# Fitting a nanobody to the glycine cleavage system H protein

The surface this nanobody covers on the glycine cleavage system H protein is a patchwork of loops, strands and helices. It presents prolines, leucines and tyrosines, exposed backbone around small residues, and several glutamates.

Target sequence: MKIPADLYYSPSHEWVRVEGDQAWIGISDYAQHELGDIVFVEMPEPDDELEAGGQLGVIESVKAASTIYSPVGGTVVAINEELEDAPQLINEDPYANYIVVVAMNNPGDLDNLLSAAAYEELCQKEQGGE

Starting nanobody: QVQLVESGGGLVQAGGSLRLSCAASGFDVRYYYMAWYRQAPGKQRELVAAINFFGNTEYADFVKGRFTISRGNAKNTVYLQMNSLSVEDTAVYYCATRRPFLSSGEMDYWGQGTQVTVSS

Modelled complex:
């Protein structure tokens, strides 16, 4: 299980890479393993307004579906259009294949997210707590 | 093992206040969806208040403005502050939680409940 050290993470397994005032958002390696083969990603539209903790989309695999939550609030400035035709790219490299880019309206939202170390601890507890 | 234990219920006069507590074990309340439900005799269980791990709160229309949900992370406990109580608030109050991922939206775990009785 890969957990890059320079990202922020949510307990619902989204990752955030910060570049200036923009947040690049995808799902973690843990999440894509748990989902299995991904067949569809429902994405928002550019200019949509998102709230921190609000739904940004849905990800569907051959065995499950799960809501994708936005870790930060702001305006959608881009979506990863490659996922419309090739959602399995997330299985191949979840950290190279972001889902959306959000222009953050409150950078303080990042303070509510987990470091890679805290996220790794959470993942270990979920596996051991079963 | 996940366990939720409610406390703080009791008898209170109309217009009064109570503070309910839900002590959690087996998971961290910071990272889970936490909710209070209630059930009056002969009625279905209904959502009262919820808080997600981002801190977003949700309240049923009947309780907006009177009740406040919060977390005590150091004590791994969720609270429901209930003000301006009326007889219609008489019910058993339950704490519930669910996982934030691969969830059907239904609550995964429930407490035993604590009785709240509001006298006129």

Every structure and outcome here is computed, not measured. Residues are numbered sequentially along each chain, not by an antibody scheme. All changes are to the binder, and each variant is compared with the working design, the best so far.

At the start, binder Y31 in CDR1 rests against target P11, L114 and L122. In CDR2, F53 meets target P11 and S12, F54 covers target A52, G53 and P71, and N56 hydrogen-bonds to the target's A52 backbone. In CDR3, P100 touches target S12, F101 sits among target H13, A31, E34, L35 and S66, and L102 leans on target L35.

## Y31F/F54E

Does Y31F/F54E impair binding?

Result: Yes, predicted binding is impaired.

The variant cannot be placed reliably, so its contacts are unknown. Binder position 31 loses its hydroxyl, while 54 trades a ring lying on target A52, G53 and P71 for a charge, which may suit that uncharged patch poorly. The starting nanobody remains the working design.

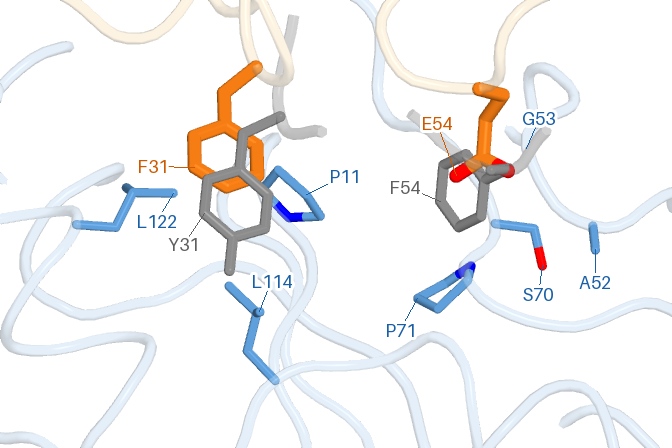
F54E and Y31F near target P11, G53, P71 and L122, with old side chains gray, new ones orange and target residues blue. Each close-up shows one of several predicted models, with close polar atoms joined by dashes; the discussion ignores those that don't recur across predictions.

## Y31Q/F101Y

Would Y31Q/F101Y make the binder better?

Result: Probably not; it looks worse in the prediction.

No dependable pose emerges. Glutamine offers less nonpolar surface to target P11, L114 and L122, and the hydroxyl added at binder 101 may fit badly near target H13 and E34. Neither change is kept.

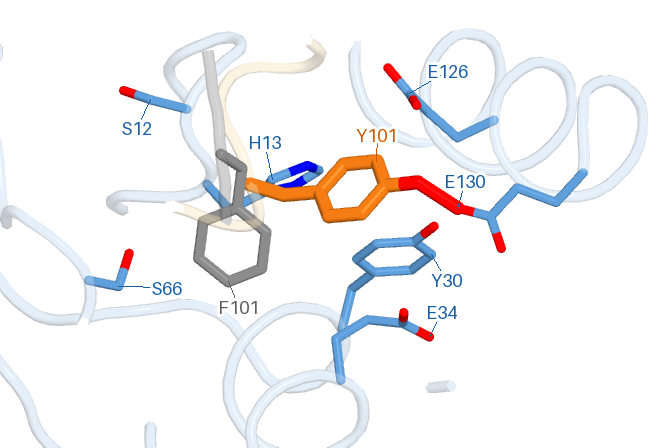
F101Y among target H13, Y30, E34 and S66.

## Y31D/F54Y

How would you describe the impact of Y31D/F54Y on binding?

Result: Negative, according to the prediction.

The binder's placement becomes uncertain. Aspartate is costly to strip of water beside the target's proline and leucines, although the longer tyrosine near target P71 could also be responsible. The working design stands.

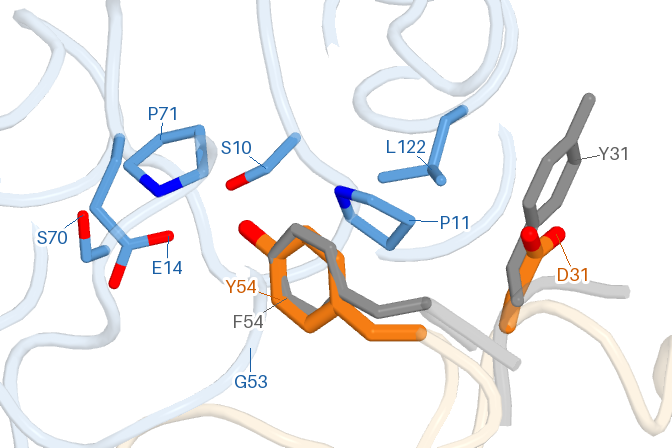
F54Y and Y31D with target P11, G53, P71 and L122.

## R98M/P100N

Is R98M/P100N likely to hurt the interaction?

Result: No, it is predicted to help.

Binder R98 only grazes target Y69, and P100 touches target S12; neither replacement holds a steady contact. Elsewhere, binder Y32 gains a hydrogen bond to target E126, and F101 gains a backbone hydrogen bond to target S66 while leaving target L35. The benefit seems indirect, perhaps because removing proline lets CDR3 settle differently. Both changes enter the working design.

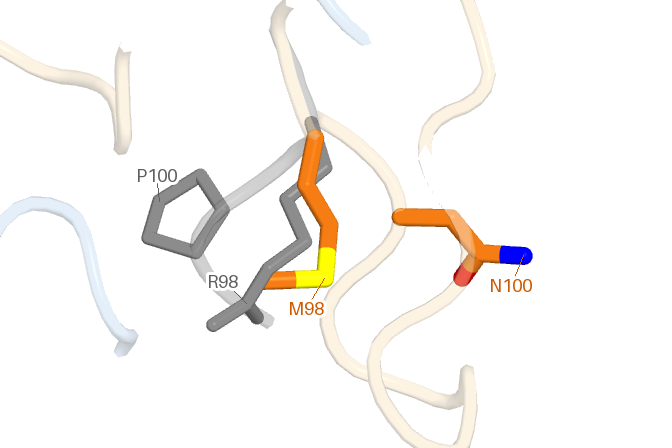
P100N and R98M, with the old binder laid onto the new pose.

## D28P/Y31D/Y32R/S104G

Is D28P/Y31D/Y32R/S104G a gain or a loss for binding?

Result: Seemingly a loss, as modelled.

Binder D31 retains target L122 but gives up P11 and L114. Binder R32 loses the bond to target E126 and merely brushes E130. Binder position 28 stays uninvolved, and G104 skims target A64 and A65. New contacts, from binder N100 to target E34 and from F101 to target Y69, apparently do not compensate. The variant is dropped.

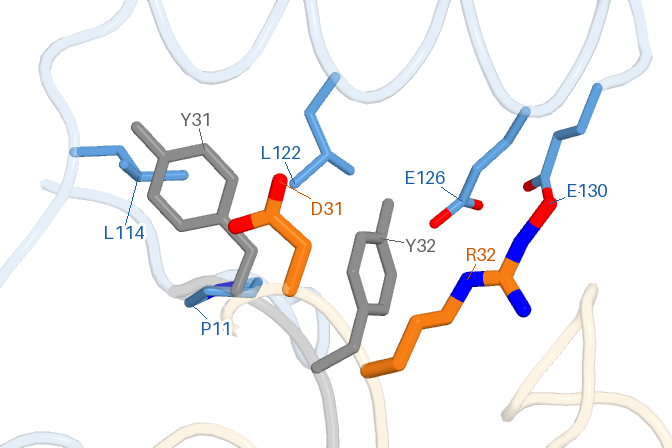
Y31D and Y32R beside target P11, L122, E126 and E130.

## F53R/F54L/F101W

Does F53R/F54L/F101W impair binding?

Result: Yes, predicted binding is severely impaired.

Three packing phenylalanines change together, and no reliable pose survives. Arginine brings charge toward target P11, leucine removes the flat face over target G53, and tryptophan may crowd target H13 and Y30. None is adopted.

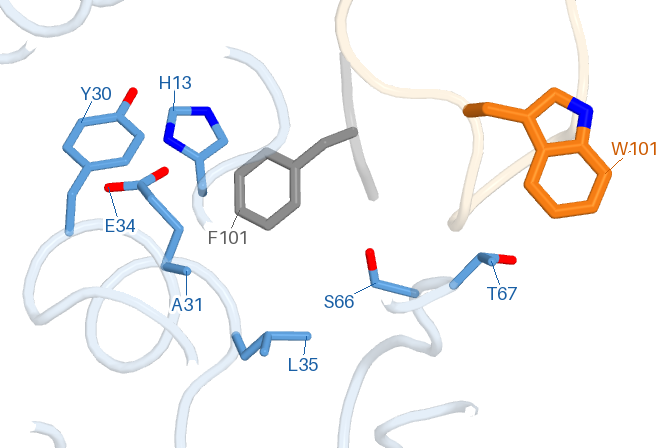
F101W laid onto the earlier pose, near target H13, Y30 and E34.

## Y32R/N52S/M98R/S104G

Would Y32R/N52S/M98R/S104G make the binder better?

Result: Probably not; the prediction looks far worse.

The variant removes the tyrosine bonded to target E126, shortens a side chain grazing target G53, restores the binder's R98 and adds a flexible glycine. It may undo the earlier CDR3 adjustment, but without a trustworthy pose the cause is unclear. The working design is unchanged.

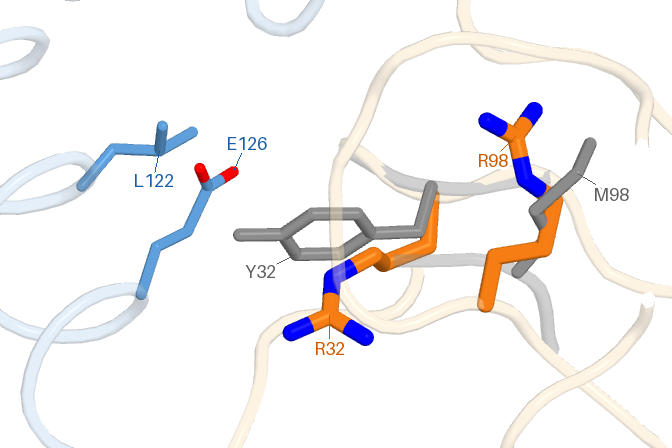
Y32R and M98R laid onto the earlier pose, with target L122 and E126.

## Y31N/Y32F/Y109F

What impact does Y31N/Y32F/Y109F have on binding?

Result: Strongly negative, as computed.

Binder Y32 and Y109 hydrogen-bond to target E126 and E130, respectively, and phenylalanine lacks their hydroxyl. Asparagine also removes the ring against target P11, L114 and L122. Any of these losses might explain why the variant finds no clear pose, and it is set aside.

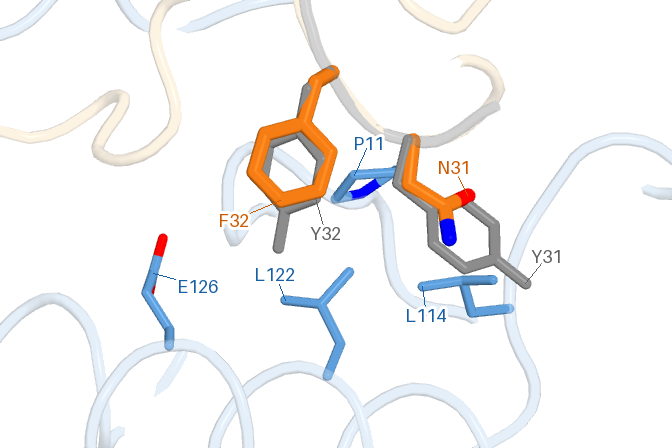
Y31N and Y32F near target P11, L114, L122 and E126.

## D28I/Y31H/F54L/E106G

Is D28I/Y31H/F54L/E106G likely to hurt the interaction?

Result: Yes, it is predicted to hurt badly.

The modelled placement is unreliable. Binder D28 and E106 have no lasting contacts to lose, so suspicion falls on altered packing at target P11 and G53, though loop shape could matter too. Nothing carries forward.

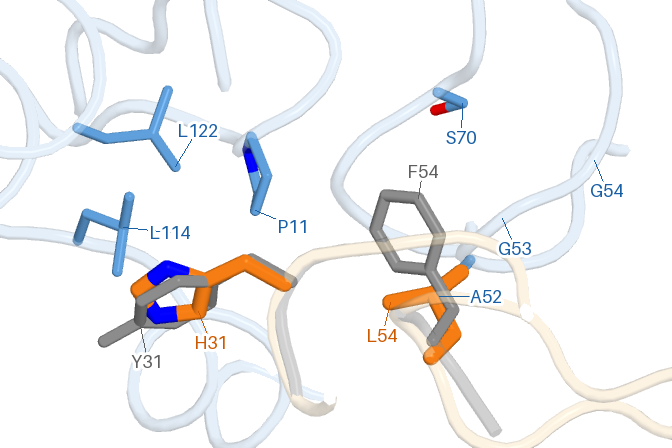
F54L and Y31H laid onto the earlier pose, beside target P11, A52, G53 and L122.

## F53L/F54Y/N56S/L102H

Is F53L/F54Y/N56S/L102H a gain or a loss?

Result: Seemingly a large loss in predicted binding.

CDR2 changes where it faces target P11, A52 and G53, while a polar histidine replaces the leucine against target E34 and L35. Disturbing both regions plausibly explains the lack of a settled pose. The working design stays.

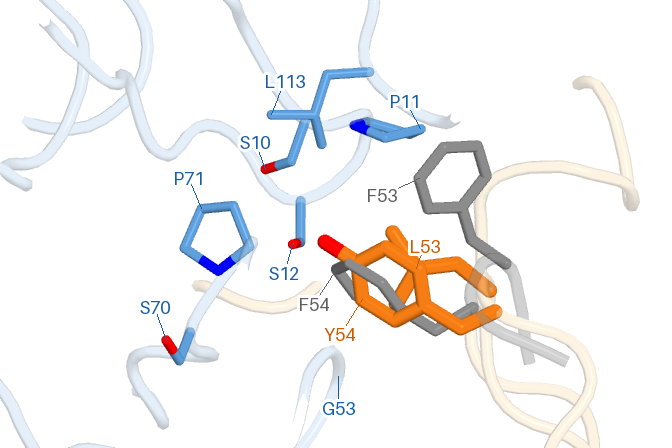
F54Y and F53L with target S10, P11, G53 and P71.

## F53L/N56H/R99N/S103L

Does F53L/N56H/R99N/S103L impair binding?

Result: Yes, modelled binding falls sharply.

Binder N56, R99 and S103 touch the target only lightly, whereas F53 rests on target P11. Aromatic rings pair well with proline, making F53L a reasonable suspect, but no credible pose is available to check. The variant is discarded.

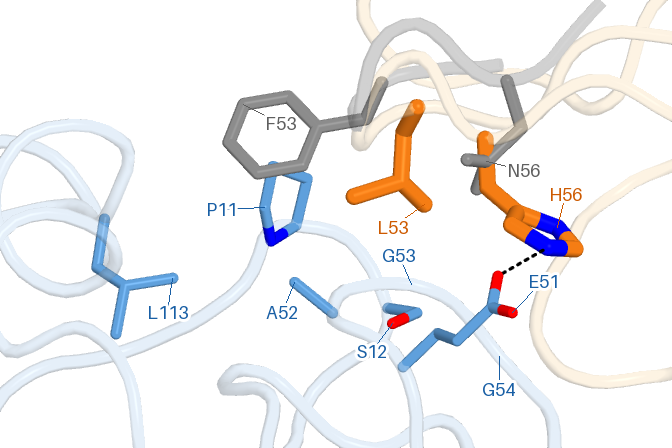
F53L and N56H near target P11, E51, A52 and G53.

## Y31L/Y33M/F54T/N56L

Would Y31L/Y33M/F54T/N56L make the binder better?

Result: Probably, yes; it is predicted to be far better.

Binder L31 keeps only target P11, but M33 reaches target Y69, where Y33 has no steady partner. Binder T54 gives up target P71, still covers A52 and G53, and adds a hydrogen bond to the A52 backbone. Binder L56 turns a glancing contact into packing against target E51 and G53. A small hydroxyl-bearing residue beside a nonpolar one may suit this exposed loop.

Elsewhere, binder F53 adds target S10, and F101 now lies on target P11, S12 and Y69. Binder L102 occupies the site formed by target H13, Y30, A31, E34 and L35. All four changes join the working design, with no way to divide the credit.

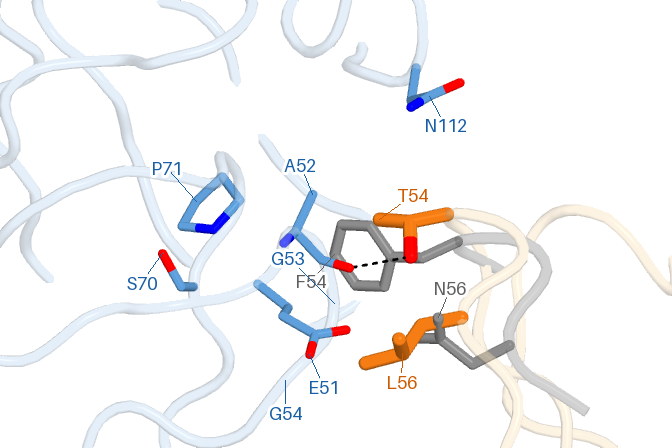
F54T and N56L beside target E51, A52, G53 and P71.

## L56N/R99P

How would you describe the impact of L56N/R99P?

Result: Very negative for predicted binding.

The variant removes the leucine against target E51 and G53 and the arginine bonded to the target's E130 backbone. Proline may also distort CDR3. No convincing pose remains, and both changes are rejected.

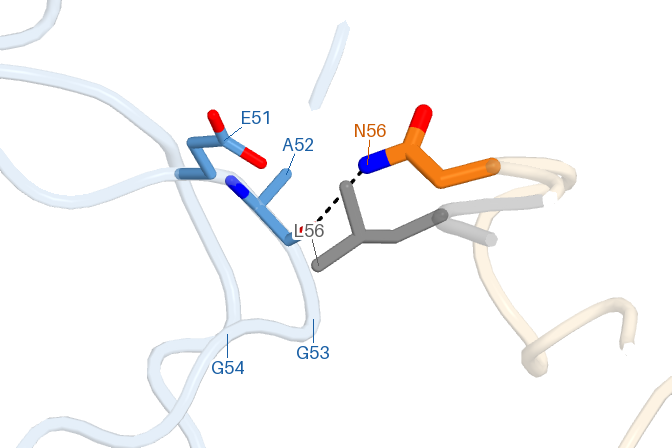
L56N near target E51, A52, G53 and G54.

## L31Y/M33N/L56R/F101Y

Is L31Y/M33N/L56R/F101Y likely to hurt the interaction?

Result: Yes, it is expected to weaken it.

Binder Y31 regains target L114 and L122, R56 forms a salt bridge with target E51, and Y101 keeps its packing while its backbone bonds to target S66. However, binder N33 scarcely reaches target Y69. That loss may outweigh the gains, though the contacts do not fully explain the outcome. The working design holds.

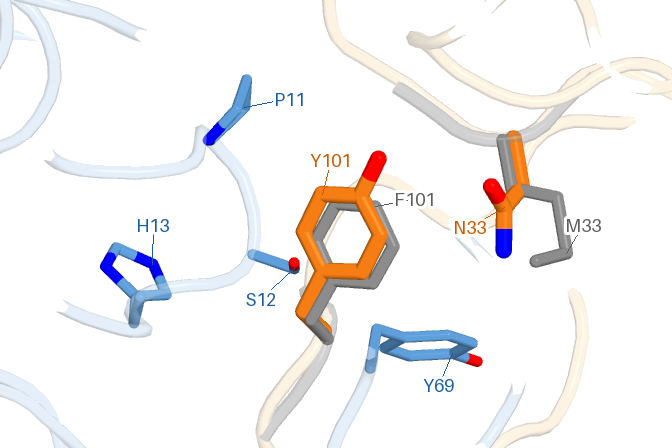
F101Y and M33N with target P11, S12, H13 and Y69.

## L31I/Y32W/M33N/L102H

Is L31I/Y32W/M33N/L102H a gain or a loss?

Result: Seemingly a heavy loss, as computed.

The pose is unresolved. The CDR1 changes affect contacts with target P11, E126 and Y69, while histidine may suit the largely nonpolar site around target Y30, A31 and L35 poorly. None is retained.

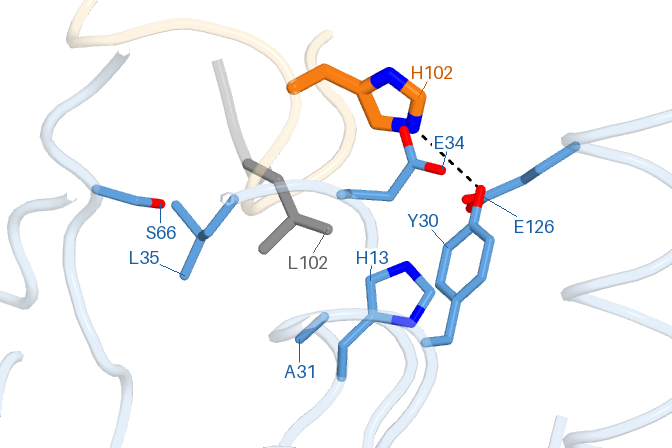
L102H among target H13, Y30, A31, E34 and L35.

## R30E/Y32R/S104G

Does R30E/Y32R/S104G impair binding?

Result: No, it improves predicted binding.

Binder position 30 has no steady contact before or after, R32 forfeits the bond to target E126, and G104 just brushes target A65. Elsewhere, binder N52 now presses on target G53 and N100 on target E126, suggesting a loop adjustment. Y32R and S104G also appear in two losing variants, so their effect may depend on the surrounding sequence. All three changes are kept.

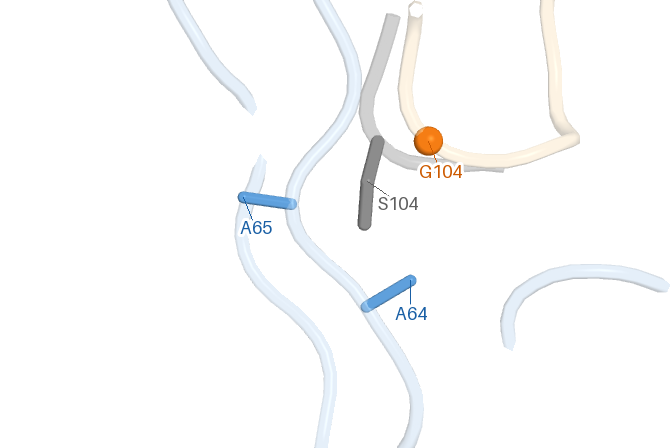
S104G beside target A64 and A65.

## What this target wants from a binder

The best design carries R30E/Y31L/Y32R/Y33M/F54T/N56L/R98M/P100N/S104G. It is predicted to bind far better than the start, with a confidently modelled interface.

Final sequence: QVQLVESGGGLVQAGGSLRLSCAASGFDVELRMMAWYRQAPGKQRELVAAINFTGLTEYADFVKGRFTISRGNAKNTVYLQMNSLSVEDTAVYYCATMRNFLSGGEMDYWGQGTQVTVSS

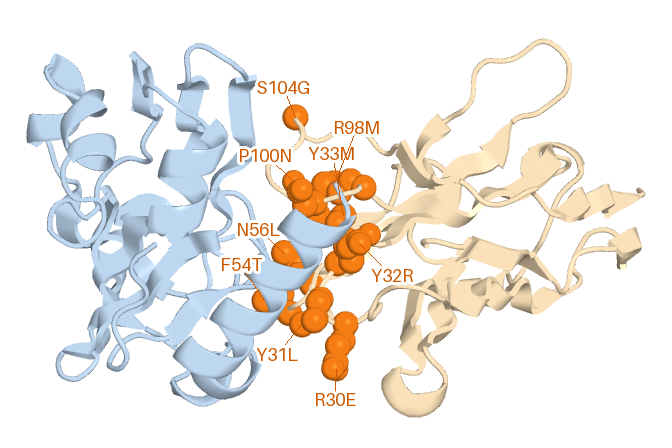
The whole final complex, target pale blue and binder pale orange, with side chains that differ from the start as orange spheres.

Because changes always come in groups, preferences at single positions are inferences. The predictions favor a nonpolar core: binder L31 and F53 on target P11, M33 on target Y69, F101 spanning both, and L102 among target H13, Y30, A31, E34 and L35. Along the target's E51 to G53 loop, they favor small polar side chains that bond to backbone, binder N52 and T54, flanked by nonpolar L56. Binder N100 adds packing against target E126.

The predictions disfavor variants with polar or charged residues at binder 31, asparagine at 33, histidine at 102, replacements for F53, or larger rings at 101. Overall, they favor preserving the nonpolar fit while pairing with the target's exposed backbone.